Scientist: A phenylalanine sits on a helix among charged and polar neighbours in our target, a putative pterin-4-alpha-carbinolamine dehydratase from Paenibacillaceae. The target sequence is: MGSQSVRLEPAVIDERLSELEGWERTDGQWIERVFRLNSFPAAIQWVNTIAEQAEVMNHHPRIVIDYKRVTVQLTTHDANGLTERDLFAARQFNARFETFG

The starting binder is a nanobody: QVQLQESGGGLVQAGGSLRLSCAASGSIFSDALLGWYRQAPGKQREFVAISYKDNTLYAGSVKGRFTISRDNAKNTVYLQMNSLEPEDTAVYYCNVDTLLGSYWGQGTQVTVSA

Modelled complex:
């Protein structure tokens, strides 16, 4: 039995998203950001960076690669919705992107 | 509110070692993500290392040479830098990221001479 992840209310999520560049709620269960890269190799390198960060956090997104665009989607399956873990991960992915070469 | 102060920077010859420290004025939470970043003159700030719970991650350029660690009793995060190269010259910043916010130190200069 792991630690309980508290499902967040939509109003809380929306306020927190106002501080998270590029992240939007797609429905009651998911948030996402589209990252636009300058080339396909850069997009792949960004995906590898996301993967490394996800392993450190032990929290993994859905990733969709469409050429130079990488869509990252987050949810907490055990909570059937969004938790602080999703918002934390989004902030970390933003921080890594700001330093991405 | 967390305030961070880095120390331990300085001038060192290539091949040398330095240990950076970052002391927090508030408690470092067990769930905090601890990180080190650096910025060389005229360059974009770059990721160096992070520690979160039992996991660590390093930039490829420092892997095997740098080690991030923490001492919760001293409210301090460390970066042990071995086998320093001139390309490691930069201002090094510590970062503490919590559910409540992301906090940054003022930076400490590391200069590695050939």
């Amino acid at each position: 039995m792991g630690s309980q992840s508290v499902r967040l209310e939509p109003a809380v999520i929306d306020e927190r998203l106002s501080e998270l560049e590029g992240w939007e709620r797609t429905d009651g269960q998911w948030i996402e950001r589209v990252f636009r890269l300058n080339s396909f190799p850069a997009a792949i390198q960004w995906v590898n960076t996301i993967a490394e960060q996800a392993e450190v956090m032990n929290h993994h997104p859905r990733i969709v690669i469409d050429y130079k665009r990488v869509t990252v989607q987050l949810t907490t399956h055990d909570a059937n919705g969004l938790t602080e873990r999703d918002l934390f991960a989004a902030r970390q992915f933003n921080a890594r992107f700001e330093t991405f070469g | 509110q967390v305030q961070l102060q880095e120390s331990g920077g300085g001038l060192v010859q290539a091949g040398g070692s330095l240990r950076l420290s970052c002391a927090a004025s508030g408690s470092i939470f067990s769930d905090a993500l601890l990180g080190w970043y650096r910025q060389a003159p005229g360059k974009q700030r770059e990721f160096v290392a992070i520690s979160y719970k039992d996991n660590t991650l390093y930039a490829g350029s420092v892997k095997g040479r740098f080690t991030i660690s923490r001492d919760n009793a001293k409210n301090t995060v460390y970066l042990q830098m071995n086998s320093l190269e001139p390309e490691d010259t930069a201002v090094y910043y510590c970062n503490v990221d919590t559910l409540l916010g992301s906090y940054w130190g003022q930076g400490t200069q590391v200069t590695v001479s050939a």

Colleague: That is the target's Phe88, with numbering sequential along each chain rather than by an antibody scheme. All structures and binding effects here are computed, not measured. Each candidate is compared with the template, the best design so far.

Scientist: What about phenylalanine in place of the binder's Tyr52, with arginine in place of Leu57?

Colleague: That is expected to hurt badly. In CDR2, Tyr52 rests against the target's Val56, Met57 and Phe88, and Leu57 against Glu52 and Val56. The candidate has no reliable pose, so the lost hydroxyl and the added charge remain equal suspects.

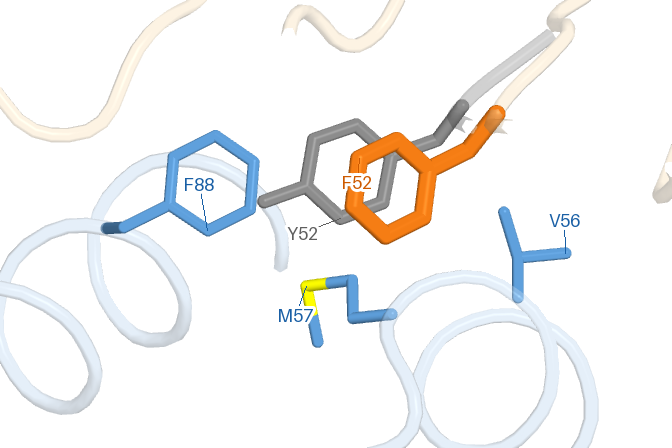
Phenylalanine in place of Tyr52 near target Val56, Met57 and Phe88, with the old side chain gray, the new orange and target residues blue. The close-ups each come from a single predicted structure, whose polar contacts are dashed; some don't hold up in repeat predictions, and the text doesn't count them.

Scientist: Valine in place of Leu33, and serine in place of Leu99?

Colleague: About level by the score. In CDR1, valine keeps the target's Gln92 and trades Phe88 for Met57. In CDR3, serine loses leucine's packing on Glu84 and Phe88 but retains the backbone hydrogen bond to Arg16. Neither leucine seems indispensable.

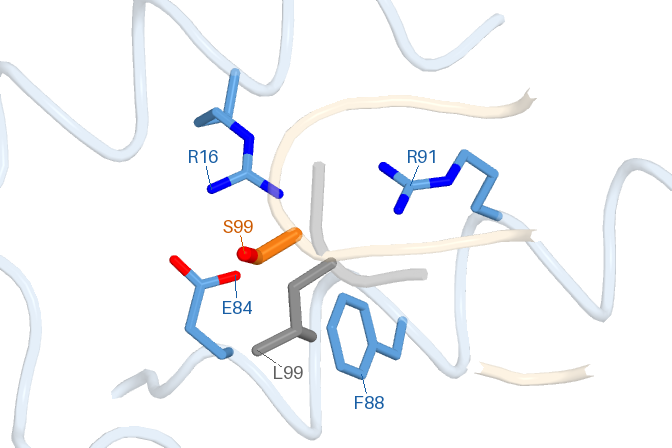
Serine in place of Leu99, with target Arg16, Glu84, Phe88 and Arg91.

Scientist: Valine in place of Asn55, plus isoleucine in place of Thr56?

Colleague: Little difference is expected. Binder position 55 still touches the target's Val56 but loses its hydrogen bond to that backbone, and isoleucine makes no lasting contact. The binder's Ser102 gains packing on Arg91, which might compensate.

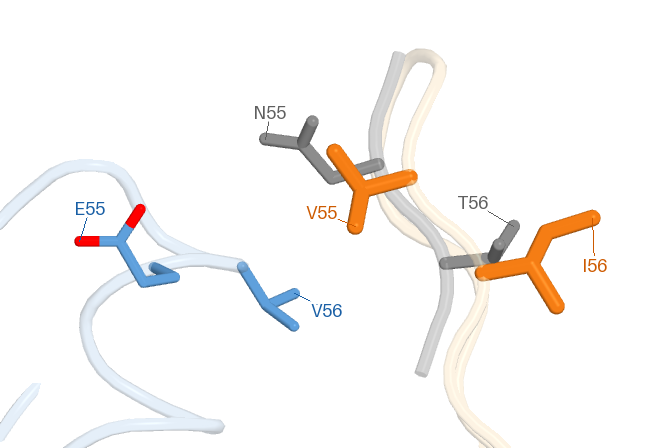
Valine in place of Asn55 and isoleucine in place of Thr56, near target Glu55 and Val56.

Scientist: Lysine in place of Leu57, with aspartate in place of Leu99?

Colleague: Far inferior by the score, with no trustworthy pose. One leucine lies against the target's Glu52 and Val56, the other against Glu84 and Phe88. Charges may suit those partly greasy contacts poorly, and aspartate could repel Glu84, but the effects cannot be separated.

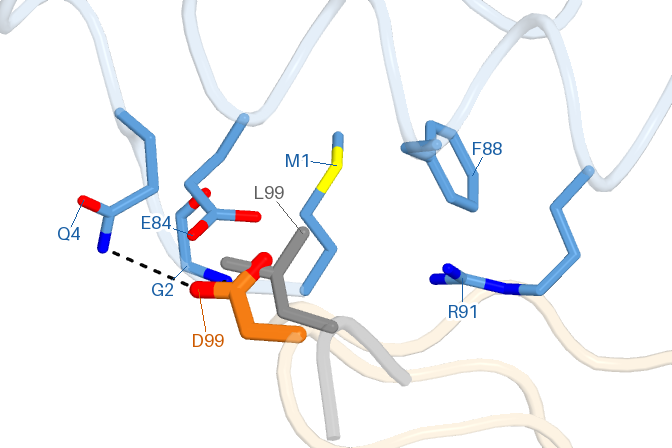
Aspartate in place of Leu99, with target Gln4, Glu84, Phe88 and Arg91 among the residues drawn.

Scientist: And isoleucine in place of Thr56 alone?

Colleague: It is expected to be neutral. Threonine only grazes the target's Val56, and isoleucine finds no consistent partner, so the position probably contributes little.

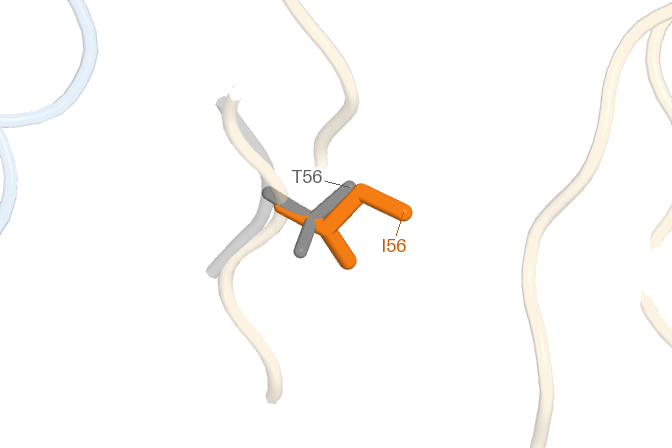
Isoleucine in place of Thr56, with no target residue close enough to draw.

Scientist: How do methionine in place of Tyr52 and valine in place of Thr98 fare?

Colleague: They are expected to hurt severely, and no pose is dependable. Thr98 bonds to the target's Arg91 through its backbone, which valine also has. That makes the loss of tyrosine's ring against Val56, Met57 and Phe88 a plausible cause. Phenylalanine keeps a ring and fares no better in its pair, though, so tyrosine specifically may matter.

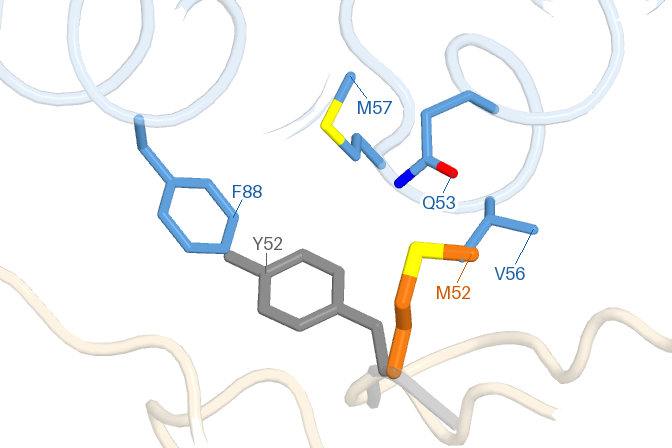
Methionine in place of Tyr52, laid onto the template's pose beside target Gln53, Val56, Met57 and Phe88.

Scientist: Arginine in place of Leu57, now with glutamate in place of Asp97?

Colleague: By the score this is much inferior, again without a credible pose. Asp97 in CDR3 packs on the target's Phe88, forms a salt bridge with Arg91 and hydrogen-bonds to Gln92, an arrangement an extra carbon could upset. Positive charge at binder position 57 is also a recurring suspect, despite the nearby Glu52, though it never appears alone.

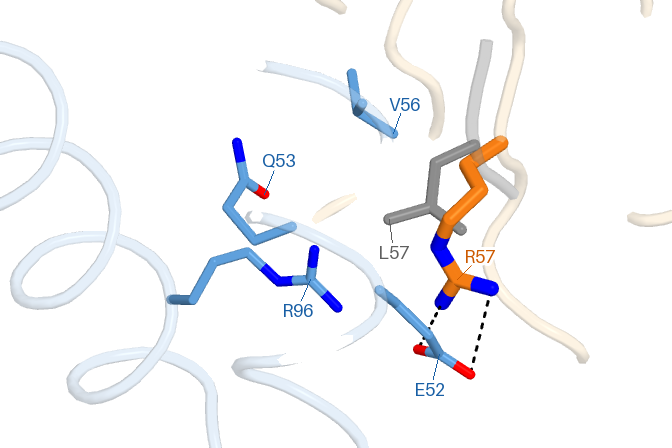
Arginine in place of Leu57, with target Glu52, Gln53, Val56 and Arg96.

Scientist: Phenylalanine in place of Ile50?

Colleague: That is expected to hurt. This CDR2 isoleucine packs on the target's Val56, whereas the ring leans on Gln53 and Arg96 instead. Being hydrophobic is apparently not enough, and shape may count too.

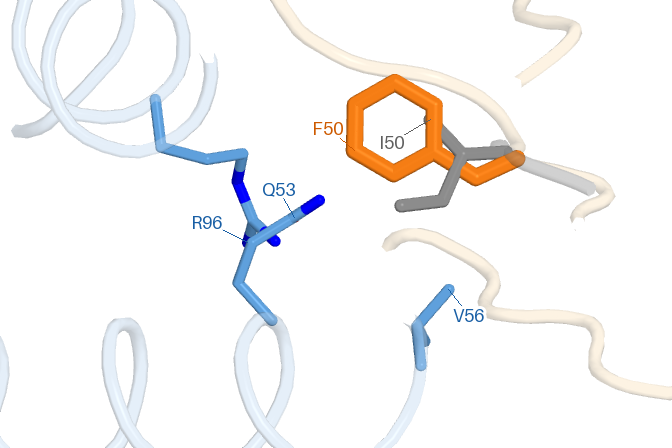
Phenylalanine in place of Ile50, with target Gln53, Val56 and Arg96.

Scientist: Aspartate in place of Ile50, then?

Colleague: It falls far below the template by the score and yields no convincing pose. A carboxylate beside the target's Val56 would probably shed water with little in return. Both results suggest a preference for a compact, nonpolar side chain.

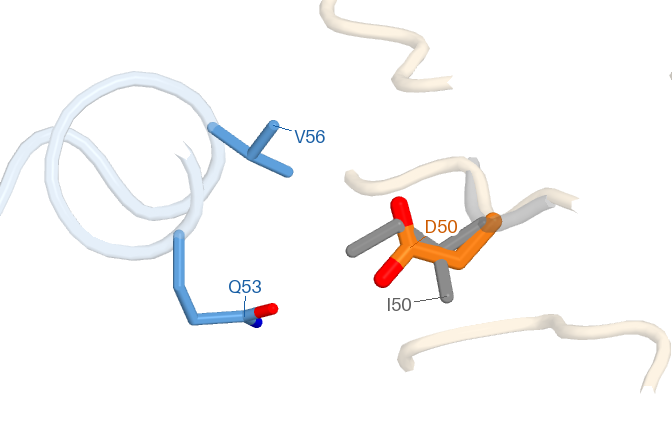
Aspartate in place of Ile50, laid onto the template's pose near target Gln53 and Val56.

Scientist: Isoleucine in place of Leu99?

Colleague: The score calls it roughly even. Isoleucine keeps the target's Glu84 while losing Phe88 and the backbone bond to Arg16. As with serine, those contacts look negotiable, and the starting design remains the template.

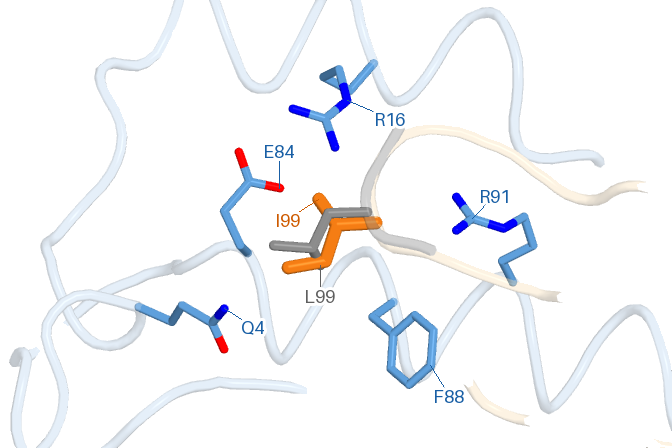
Isoleucine in place of Leu99, with target Gln4, Arg16, Glu84, Phe88 and Arg91.

Scientist: Lysine in place of Leu100, together with proline in place of Gly101?

Colleague: The pair is expected to help and becomes the template. Leu100 has no stable contact, while lysine's backbone bonds to the target's Arg91. Proline, like glycine, only brushes Arg91. Leu99 loses its bond to Arg16, but in the framework Gln44 gains one to the backbone of the target's Phe100, and Arg45 packs on Thr99. A reshaped CDR3 may seat the whole binder better, though neither change can claim that alone.

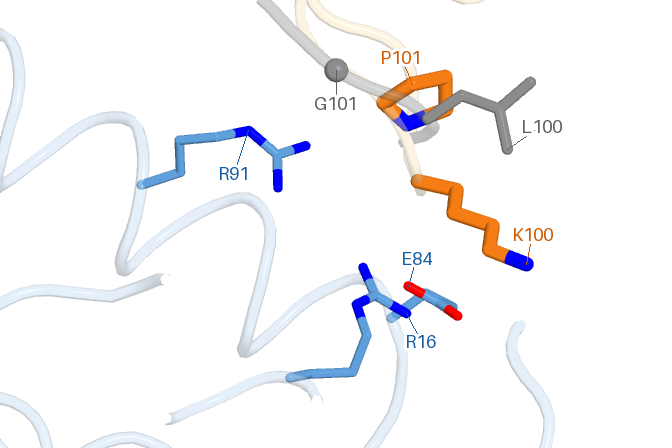
Lysine in place of Leu100 and proline in place of Gly101, with target Arg16, Glu84 and Arg91.

Scientist: From there, lysine in place of Asn95?

Colleague: Greatly inferior by the score. Asparagine skims the target's Gln92, and lysine skims Gln92 and Ala95. The visible losses are farther off: the binder's Gln44 and Arg45 leave Thr99, and Gln44 loses its bond to Phe100. Perhaps the long, charged side chain pushes the framework away.

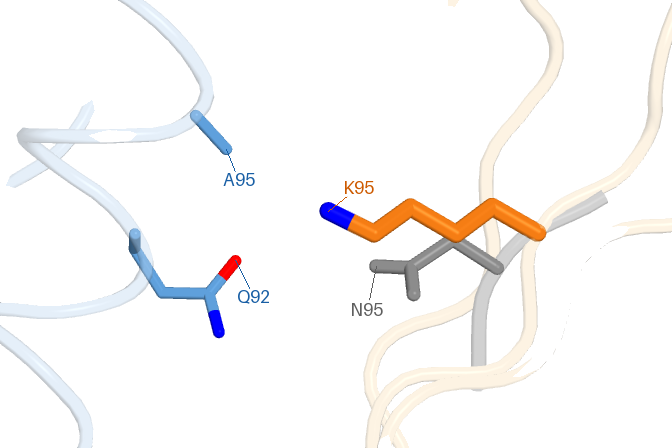
Lysine in place of Asn95, with target Gln92 and Ala95.

Scientist: Serine in place of Leu33, with glutamine in place of Ile50?

Colleague: This combination is expected to hurt. Serine keeps the target's Phe88 but loses Gln92. Ile50 has only glancing contacts in this template, whereas glutamine packs on Val56 and hydrogen-bonds to Gln53 and Gln92. Leu99 even regains its bond to Arg16. The contacts alone don't explain the decline, though burying polar groups may cost more than those bonds repay.

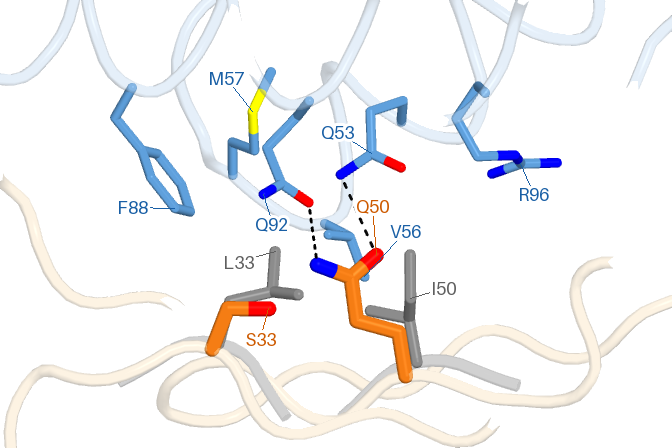
Glutamine in place of Ile50 and serine in place of Leu33, with target Gln53, Val56, Met57, Phe88, Gln92 and Arg96.

Scientist: Leucine in place of Phe29, and glycine in place of Ser102?

Colleague: Superior by the score, so both carry forward. Neither residue at CDR1 position 29 holds onto the target, and glycine has less contact with Arg91 than serine. The gains lie elsewhere: the binder's Tyr37 packs on Ala95, and its Asn95 hydrogen-bonds to Gln92. The benefit seems indirect and could come from either change.

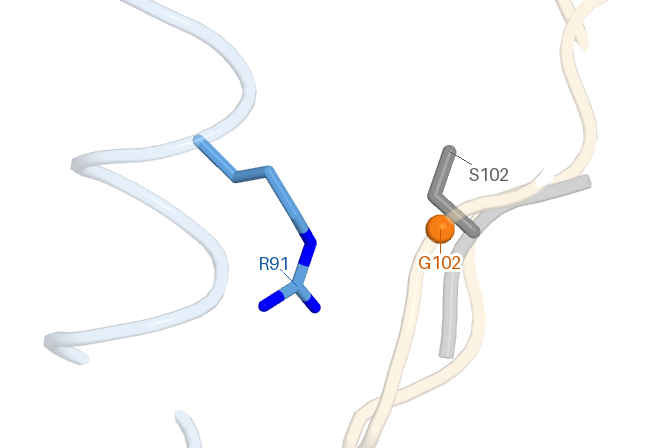
Glycine in place of Ser102, beside target Arg91.

Scientist: Arginine in place of the new Pro101?

Colleague: It is expected to help, and the template takes it on. Both residues make only marginal contact with the target's Arg91. Over in CDR2, Asn55 gains a hydrogen bond to the backbone of Glu55, but the contacts don't show how this distant change brings that about.

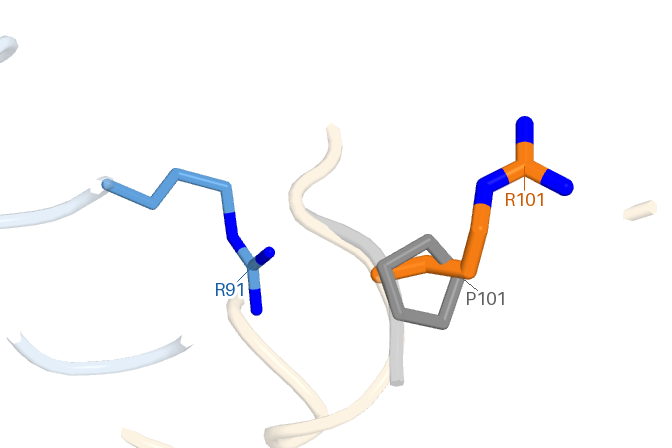
Arginine in place of Pro101, beside target Arg91.

Scientist: Phenylalanine in place of Lys100?

Colleague: Essentially a tie by the score, so lysine stays. In this template, lysine's backbone bonds to the target's Arg16 and the residue packs on Glu84. Phenylalanine does both, suggesting the positive charge is not essential.

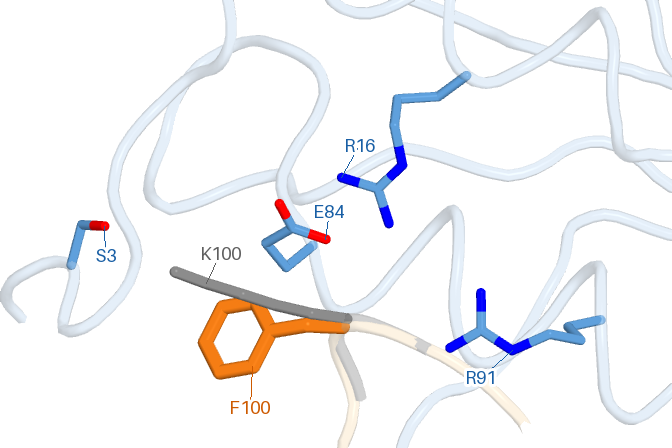
Phenylalanine in place of Lys100, with target Ser3, Arg16, Glu84 and Arg91.

Scientist: Which design comes out best overall?

Colleague: The one with leucine in place of Phe29, lysine in place of Leu100, arginine in place of Gly101 and glycine in place of Ser102. It is far superior to the start by the score, with a confidently predicted interface. Its sequence is: QVQLQESGGGLVQAGGSLRLSCAASGSILSDALLGWYRQAPGKQREFVAISYKDNTLYAGSVKGRFTISRDNAKNTVYLQMNSLEPEDTAVYYCNVDTLKRGYWGQGTQVTVSA

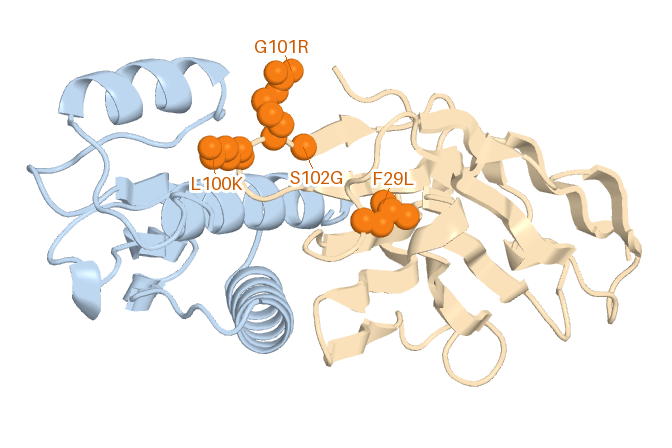
The final complex, with the target pale blue, the binder pale orange and side chains that differ from the start as orange spheres.

Scientist: So what does this target want from a binder?

Colleague: The predictions favor keeping Tyr52 against the target's Val56, Met57 and Phe88, Leu57 against Glu52 and Val56, and the short, acidic Asp97 at Arg91 and Gln92, although that evidence comes from paired changes. They favor a compact hydrophobe at binder position 50 and a small polar residue at 95. Framework residues Tyr37, Gln44, Phe47 and Trp104 extend the interface along the target's stretch from Ala95 to Thr99.

Binder positions 33, 55, 56, 99 and 100 tolerate some variation, and the predicted gains come with changes at the margins, mostly in CDR3 around 100 to 102. The things to avoid are a bulky ring or an acid at 50, lysine at 95 and, less certainly, positive charge at 57.